Mutations in a nanobody modelled against a bacterial antibiotic biosynthesis monooxygenase

The starting design is a nanobody that sits across strands and loops of the target, a bacterial antibiotic biosynthesis monooxygenase, using all three of its complementarity-determining regions (CDRs). All structures and binding effects here come from computation and may be mistaken. Numbering is sequential along each chain and follows no antibody scheme.

Target: MDRKPFTILVGINLKPGYAQEFLALLDDIIEPMRREESFIDVVALQNQDDPDSIVLYETWLDRHEFETVQRKRDYRRAYEERLPQILREPRTITFFDAVRDVRASQPA

Starting design: QVQLVESGGALVQPGGSLRLSCAASGFTFRILLMRWYRQAPGKEREWVAGMNGRFGTTSYEDSVKGRFTISRDDARNTVYLQMNSLKPEDTAVYYCNVISDREYWGQGTQVTVSS

In CDR1, F29 and R30 meet the target loop around D101, L32 and L33 cover target I40, and R35 pairs with target E37. In CDR2, N52, R54 and F55 gather around target D41. In CDR3, I99 rests against target P5 and L61, while E103 binds target R3. Each trial mutates the reference, meaning the best design so far, and is compared with it.

Trial 1 changes L to T at position 32 in CDR1 and E to P at position 103 in CDR3. Predicted binding is weaker, and the variant has no reliable pose. In the reference, L32 covers target P5 and I40, and E103 makes a salt bridge and backbone hydrogen bonding with target R3. Threonine offers less nonpolar surface and proline lacks both charge and a backbone NH, so either could be responsible.

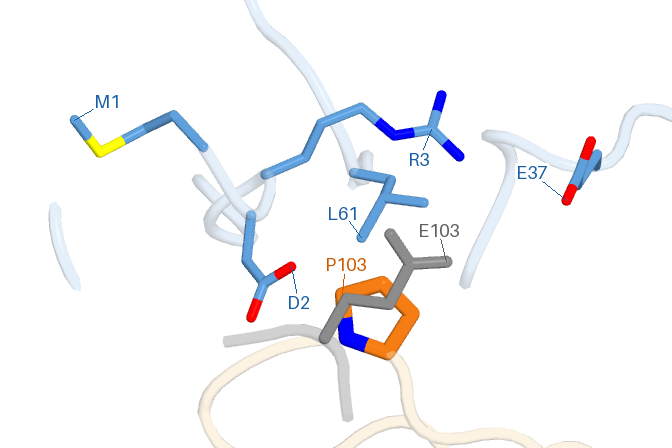
E to P at position 103 near target R3, E37 and L61, with the old side chain gray, the new one orange and target residues blue. Dashes in these pictures mark polar contacts in a single prediction; the text goes by what most predictions agree on, which may be fewer bonds.

Trial 2, F to L at position 29 with S to M at position 100, is predicted to be neutral, and the reference stays. Binder F29 lies against target A98, V99 and D101, whereas leucine finds no lasting contact. Methionine, like serine, only grazes target P5. Binder R30 loses its backbone hydrogen bond to target D101, but E103 gains contact with target L61, which may compensate.

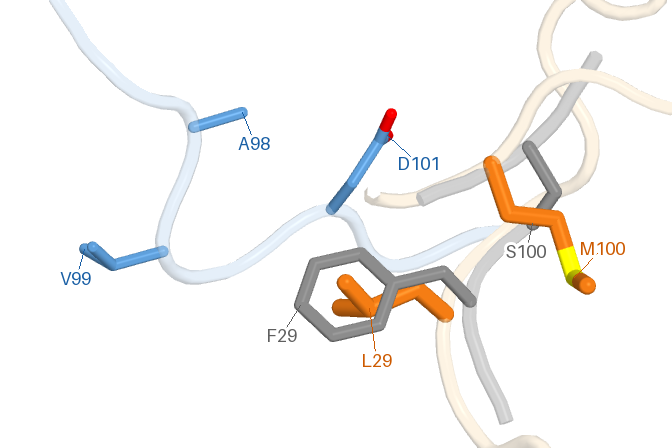
F to L at position 29 and S to M at position 100, with target A98, V99 and D101.

Trial 3 combines F to M at position 29 with R to W at position 102. Predicted binding is stronger, and both mutations enter the reference. Methionine keeps target A98 and V99 and exchanges D101 for R100. Tryptophan lies along target D2, R3 and K4, which arginine only brushed, plausibly because a broad, uncharged ring suits this partly basic stretch. Binder R54 gains a salt bridge to target D101 as R30 loses its backbone bond there, and E103 trades target D2 for L61. Neither mutation can be credited alone.

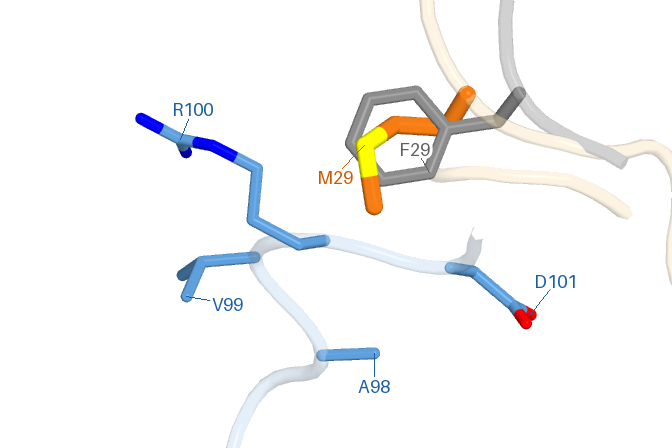
F to M at position 29, with target A98, V99, R100 and D101.

In trial 4, D to V at position 101 and W to Q at position 102 are predicted to be highly deleterious. Binder D101 had a backbone hydrogen bond to target K4, and W102 covered target D2 to K4. The variant cannot be placed with confidence. Losing the ring or altering the shape of CDR3 could explain this.

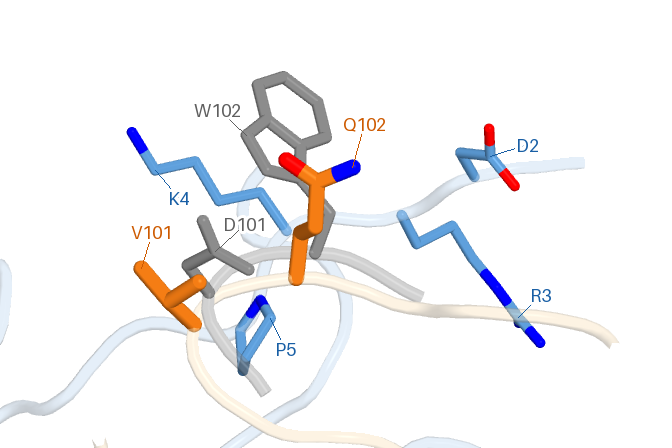
D to V at position 101 and W to Q at position 102, with target D2 to P5.

Trial 5 introduces I to W at position 99 and E to W at position 103, and predicted binding is much weaker. No dependable pose emerges. Tryptophan may be too large for the space binder I99 fills beside target P5 and L61, and at position 103 it removes the charge that pairs with target R3.

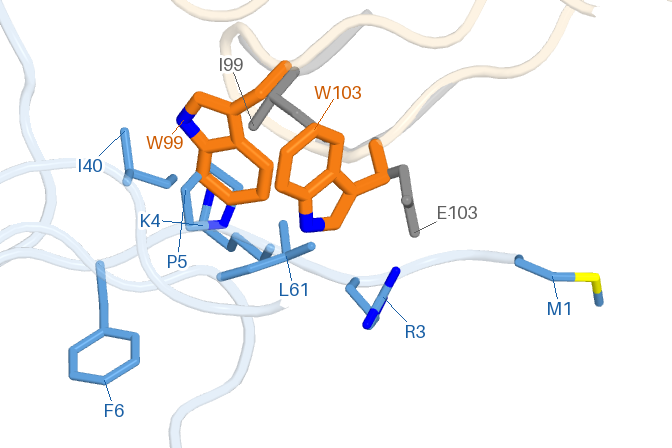
I to W at position 99 and E to W at position 103, laid onto the reference pose near target R3, P5, I40 and L61.

Trial 6, L to I at position 32 with R to E at position 35, is predicted to be damaging and leaves the pose uncertain. Binder R35 had bound both the carboxylate and the backbone of target E37, so glutamate would turn attraction into repulsion. Isoleucine, which branches nearer the backbone, may also fit target P5 and I40 less well than leucine.

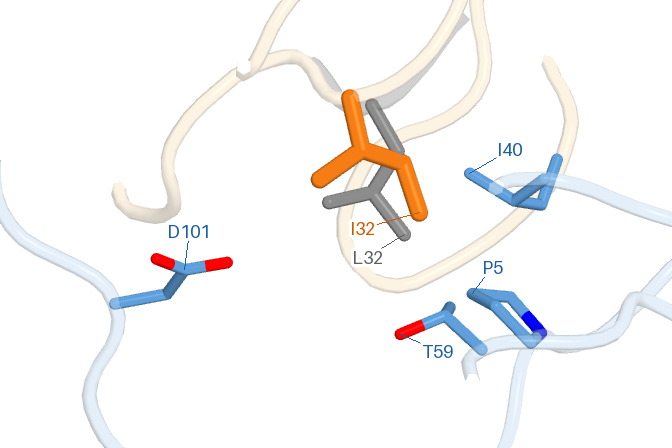
L to I at position 32, with target P5, I40, T59 and D101.

With M to F at position 29 and W to S at position 102, trial 7 has weaker predicted binding. The binder's contacts with target A98 to R100 and D2 to K4 give way to an unresolved pose. Phenylalanine was accommodated in the starting design, so suspicion falls on the small serine, although it is not tested alone.

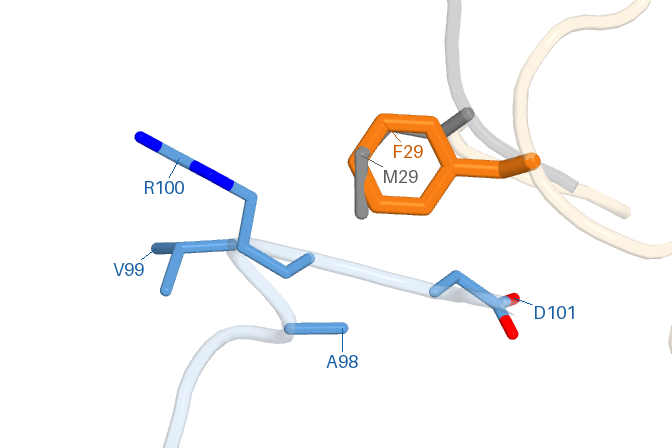
M to F at position 29, with target A98 to D101.

Trial 8 changes only N to I at position 52 in CDR2 and is predicted to be severely damaging. Binder N52 hydrogen bonds to target D41, and without it no convincing pose is found. Isoleucine cannot form that bond and probably leaves the carboxylate against a nonpolar group.

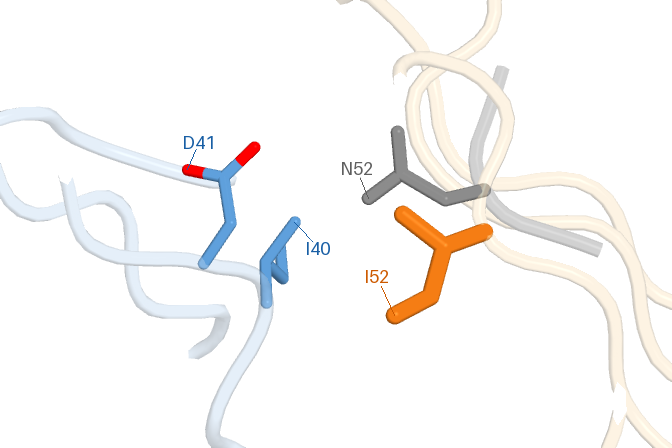
N to I at position 52, with target I40 and D41.

Trial 9, I to V at position 99, is predicted to be beneficial and becomes the reference. Valine keeps the contacts with target P5 and L61, and binder framework residue Y37 gains a hydrogen bond to target E37. Removing a methyl group may let the binder settle more closely.

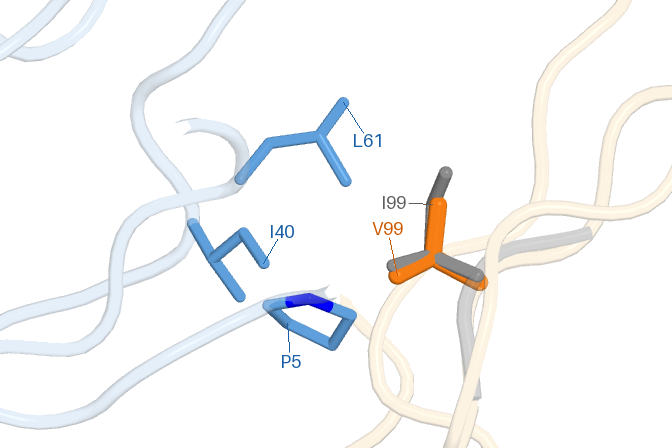
I to V at position 99, with target P5, I40 and L61.

Trial 10 pairs R to T at position 54 with E to D at position 103. Predicted binding is far weaker, with no trustworthy placement. Threonine cannot reproduce the salt bridges from binder R54 to target D41 and D101. Aspartate keeps the charge of E103 but may be too short to engage target R3 and L61.

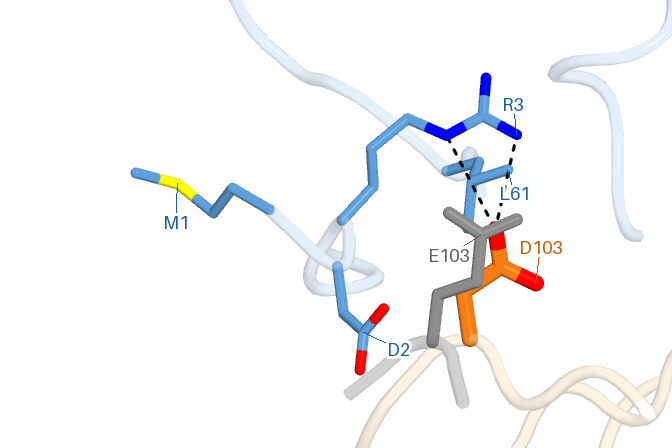
E to D at position 103, with target D2, R3 and L61.

In trial 11, R to K at position 30 and E to L at position 103 are predicted to be deleterious. Leucine retains the backbone bonding to target R3 and the contact with L61, but loses the salt bridge. Lysine still touches target R103 but gives up arginine's links to target D101 and V102, and binder M29 leaves its patch. New backbone hydrogen bonds from binder I31 and G53 to target R103 apparently do not offset these losses.

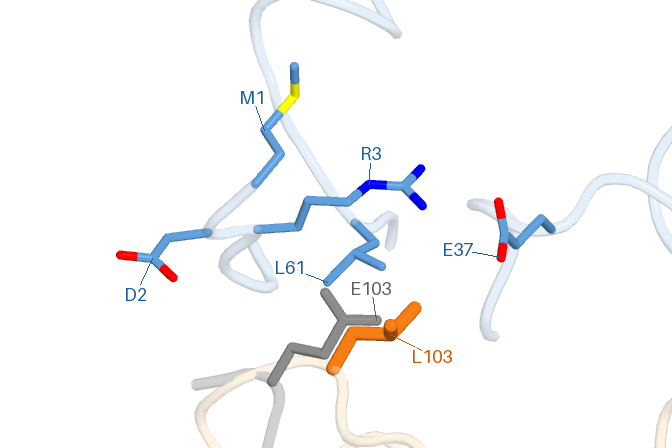
E to L at position 103, with target R3, E37 and L61.

Trial 12 makes N to D at position 52 and E to D at position 103, and predicted binding is much weaker. The model gives no firm pose. Binder N52 had hydrogen bonded to target D41 and the backbone of I40. Aspartate has a similar shape but lacks the amide donor and would probably repel D41. The shortened residue at position 103 may also contribute.

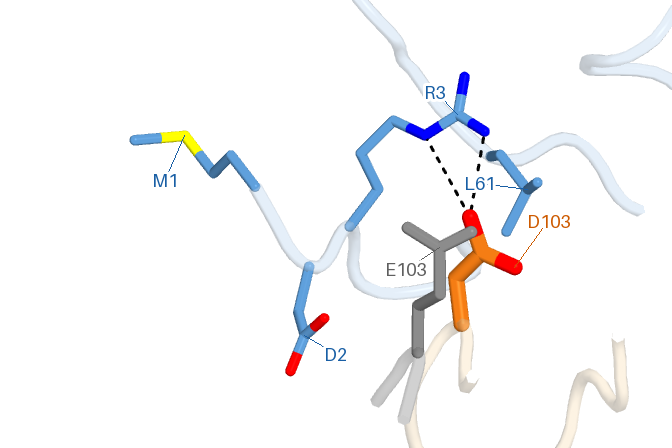
E to D at position 103, with target M1 to R3 and L61.

Trial 13, L to I at position 33 with R to F at position 54, is predicted to be very damaging, and the pose is again undetermined. By now binder L33 only skims target F39 and I40, so the likelier cause is the loss of R54's salt bridges to target D41 and D101.

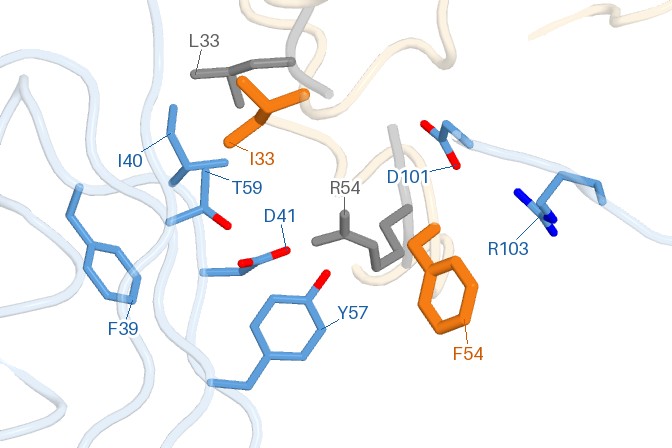
L to I at position 33 and R to F at position 54, with target F39, I40, D41 and D101.

For trial 14, V to I at position 99 and W to G at position 102 give weaker predicted binding. Isoleucine still meets target P5 and L61, though it was the poorer residue in trial 9. Glycine gives up tryptophan's contact with target K4 and only brushes R3 and P5. Binder D101 also loses its bond to target K4, and E103 its contact with L61, suggesting a looser CDR3.

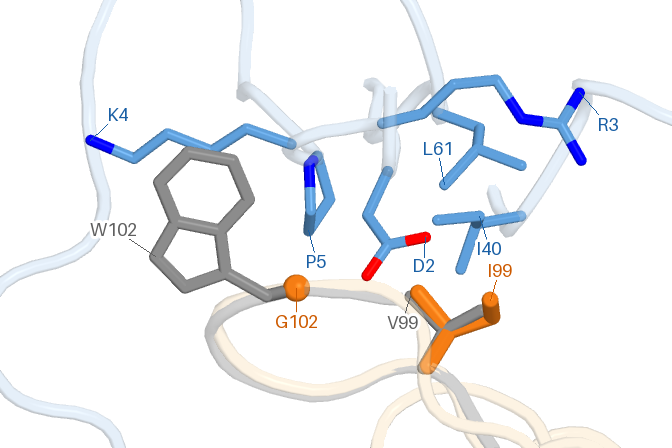
V to I at position 99 and W to G at position 102, with target R3, K4, P5 and L61.

Trial 15 changes M to F at position 29 and D to S at position 101, which is predicted to be deleterious. Phenylalanine keeps methionine's contacts and adds target D101, so these do not explain the decline. Serine loses the backbone hydrogen bond to target K4, hinting that aspartate helps position the loop.

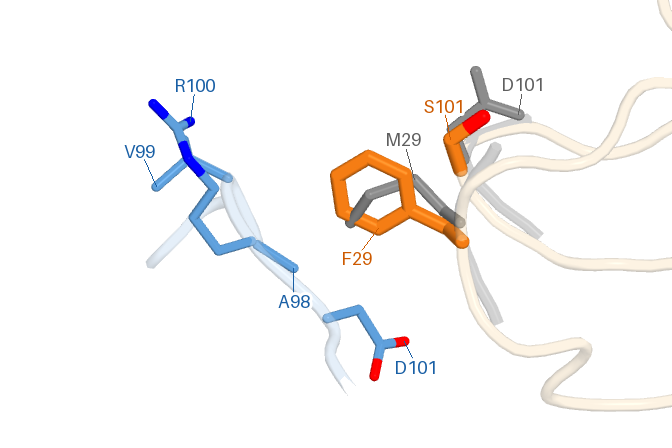
M to F at position 29 and D to S at position 101, with target A98 to D101.

Trial 16 changes R to G at position 30 and I to V at position 31. Predicted binding is much stronger, and both mutations are kept. Glycine forfeits arginine's salt bridge to target D101, its bond to the V102 backbone and most of its contact with R103. Binder position 31, previously without a stable contact, now makes a backbone hydrogen bond to target R103, as does G53, although R54 lies near that like charge. Smaller side chains may let the backbones approach. Similar bonds appeared in trial 11 alongside other losses, so they do not guarantee a gain.

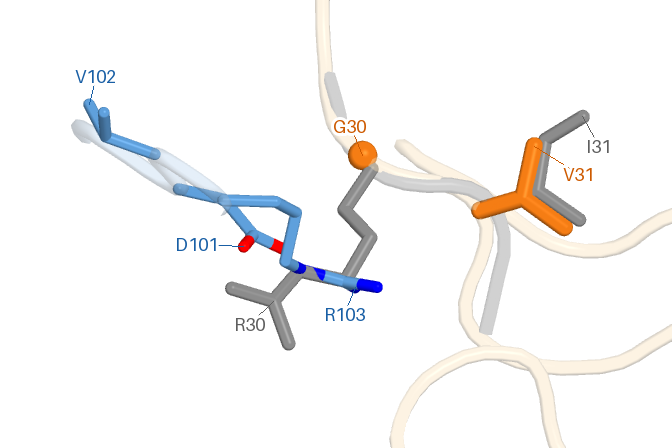
R to G at position 30 and I to V at position 31, with target D101, V102 and R103.

Trial 17, R to I at position 54 with S to T at position 100, is predicted to be strongly deleterious and yields no credible pose. Isoleucine removes the repulsion from target R103, but also the salt bridge to target D41 and the hydrogen bond to T59. Binder S100 hardly reaches target P5, so position 54 is the more probable cause.

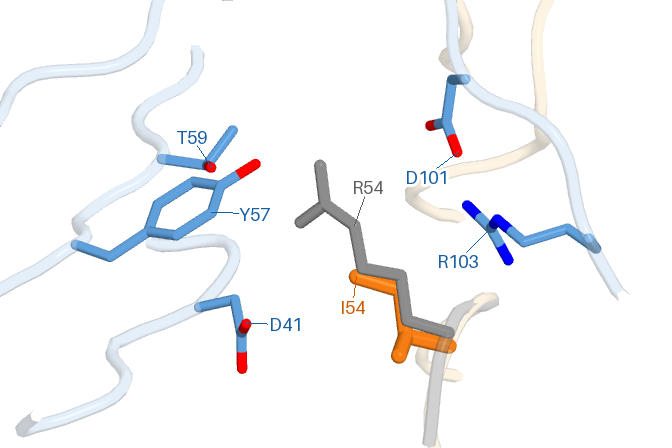
R to I at position 54, with target D41, T59, D101 and R103.

The best design is that of trial 16, carrying M29, G30, V31, V99 and W102. Its modelled interface is confident, and its predicted binding is far stronger than that of the starting design.

Final design: QVQLVESGGALVQPGGSLRLSCAASGFTMGVLLMRWYRQAPGKEREWVAGMNGRFGTTSYEDSVKGRFTISRDDARNTVYLQMNSLKPEDTAVYYCNVVSDWEYWGQGTQVTVSS

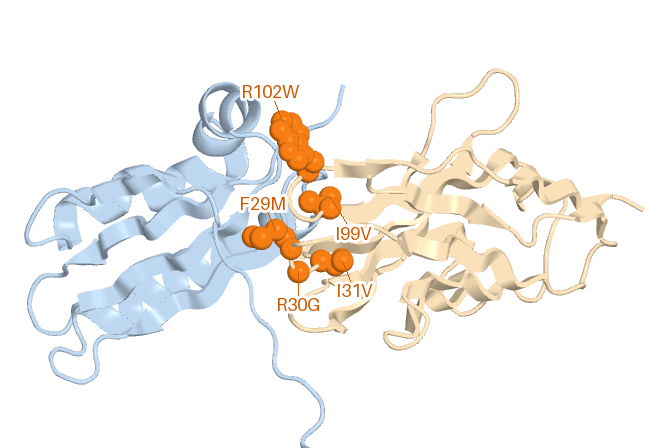
The final complex, with the target pale blue, the binder pale orange and side chains that differ from the start as orange spheres.

The predictions favor polar partners for the target's charged residues: binder N52 and R54 at target D41, R35 and Y37 at target E37, and E103 at target R3. They favor compact nonpolar side chains around target P5, I40 and L61, namely binder L32 and V99, with M29 against target A98 to R100. Binder W102 supplies a broad ring along target D2 to K4, beside the backbone bond from binder D101. Small residues at positions 30 and 31 appear to suit backbone contact with target R103.

The predictions disfavor replacing the amide at binder position 52, removing the positive charge at 35 or 54, shortening or neutralizing E103, enlarging position 99 and shrinking position 102. Only the mutations to isoleucine at 52 and valine at 99 are tested singly, so the other preferences are inferred from paired changes.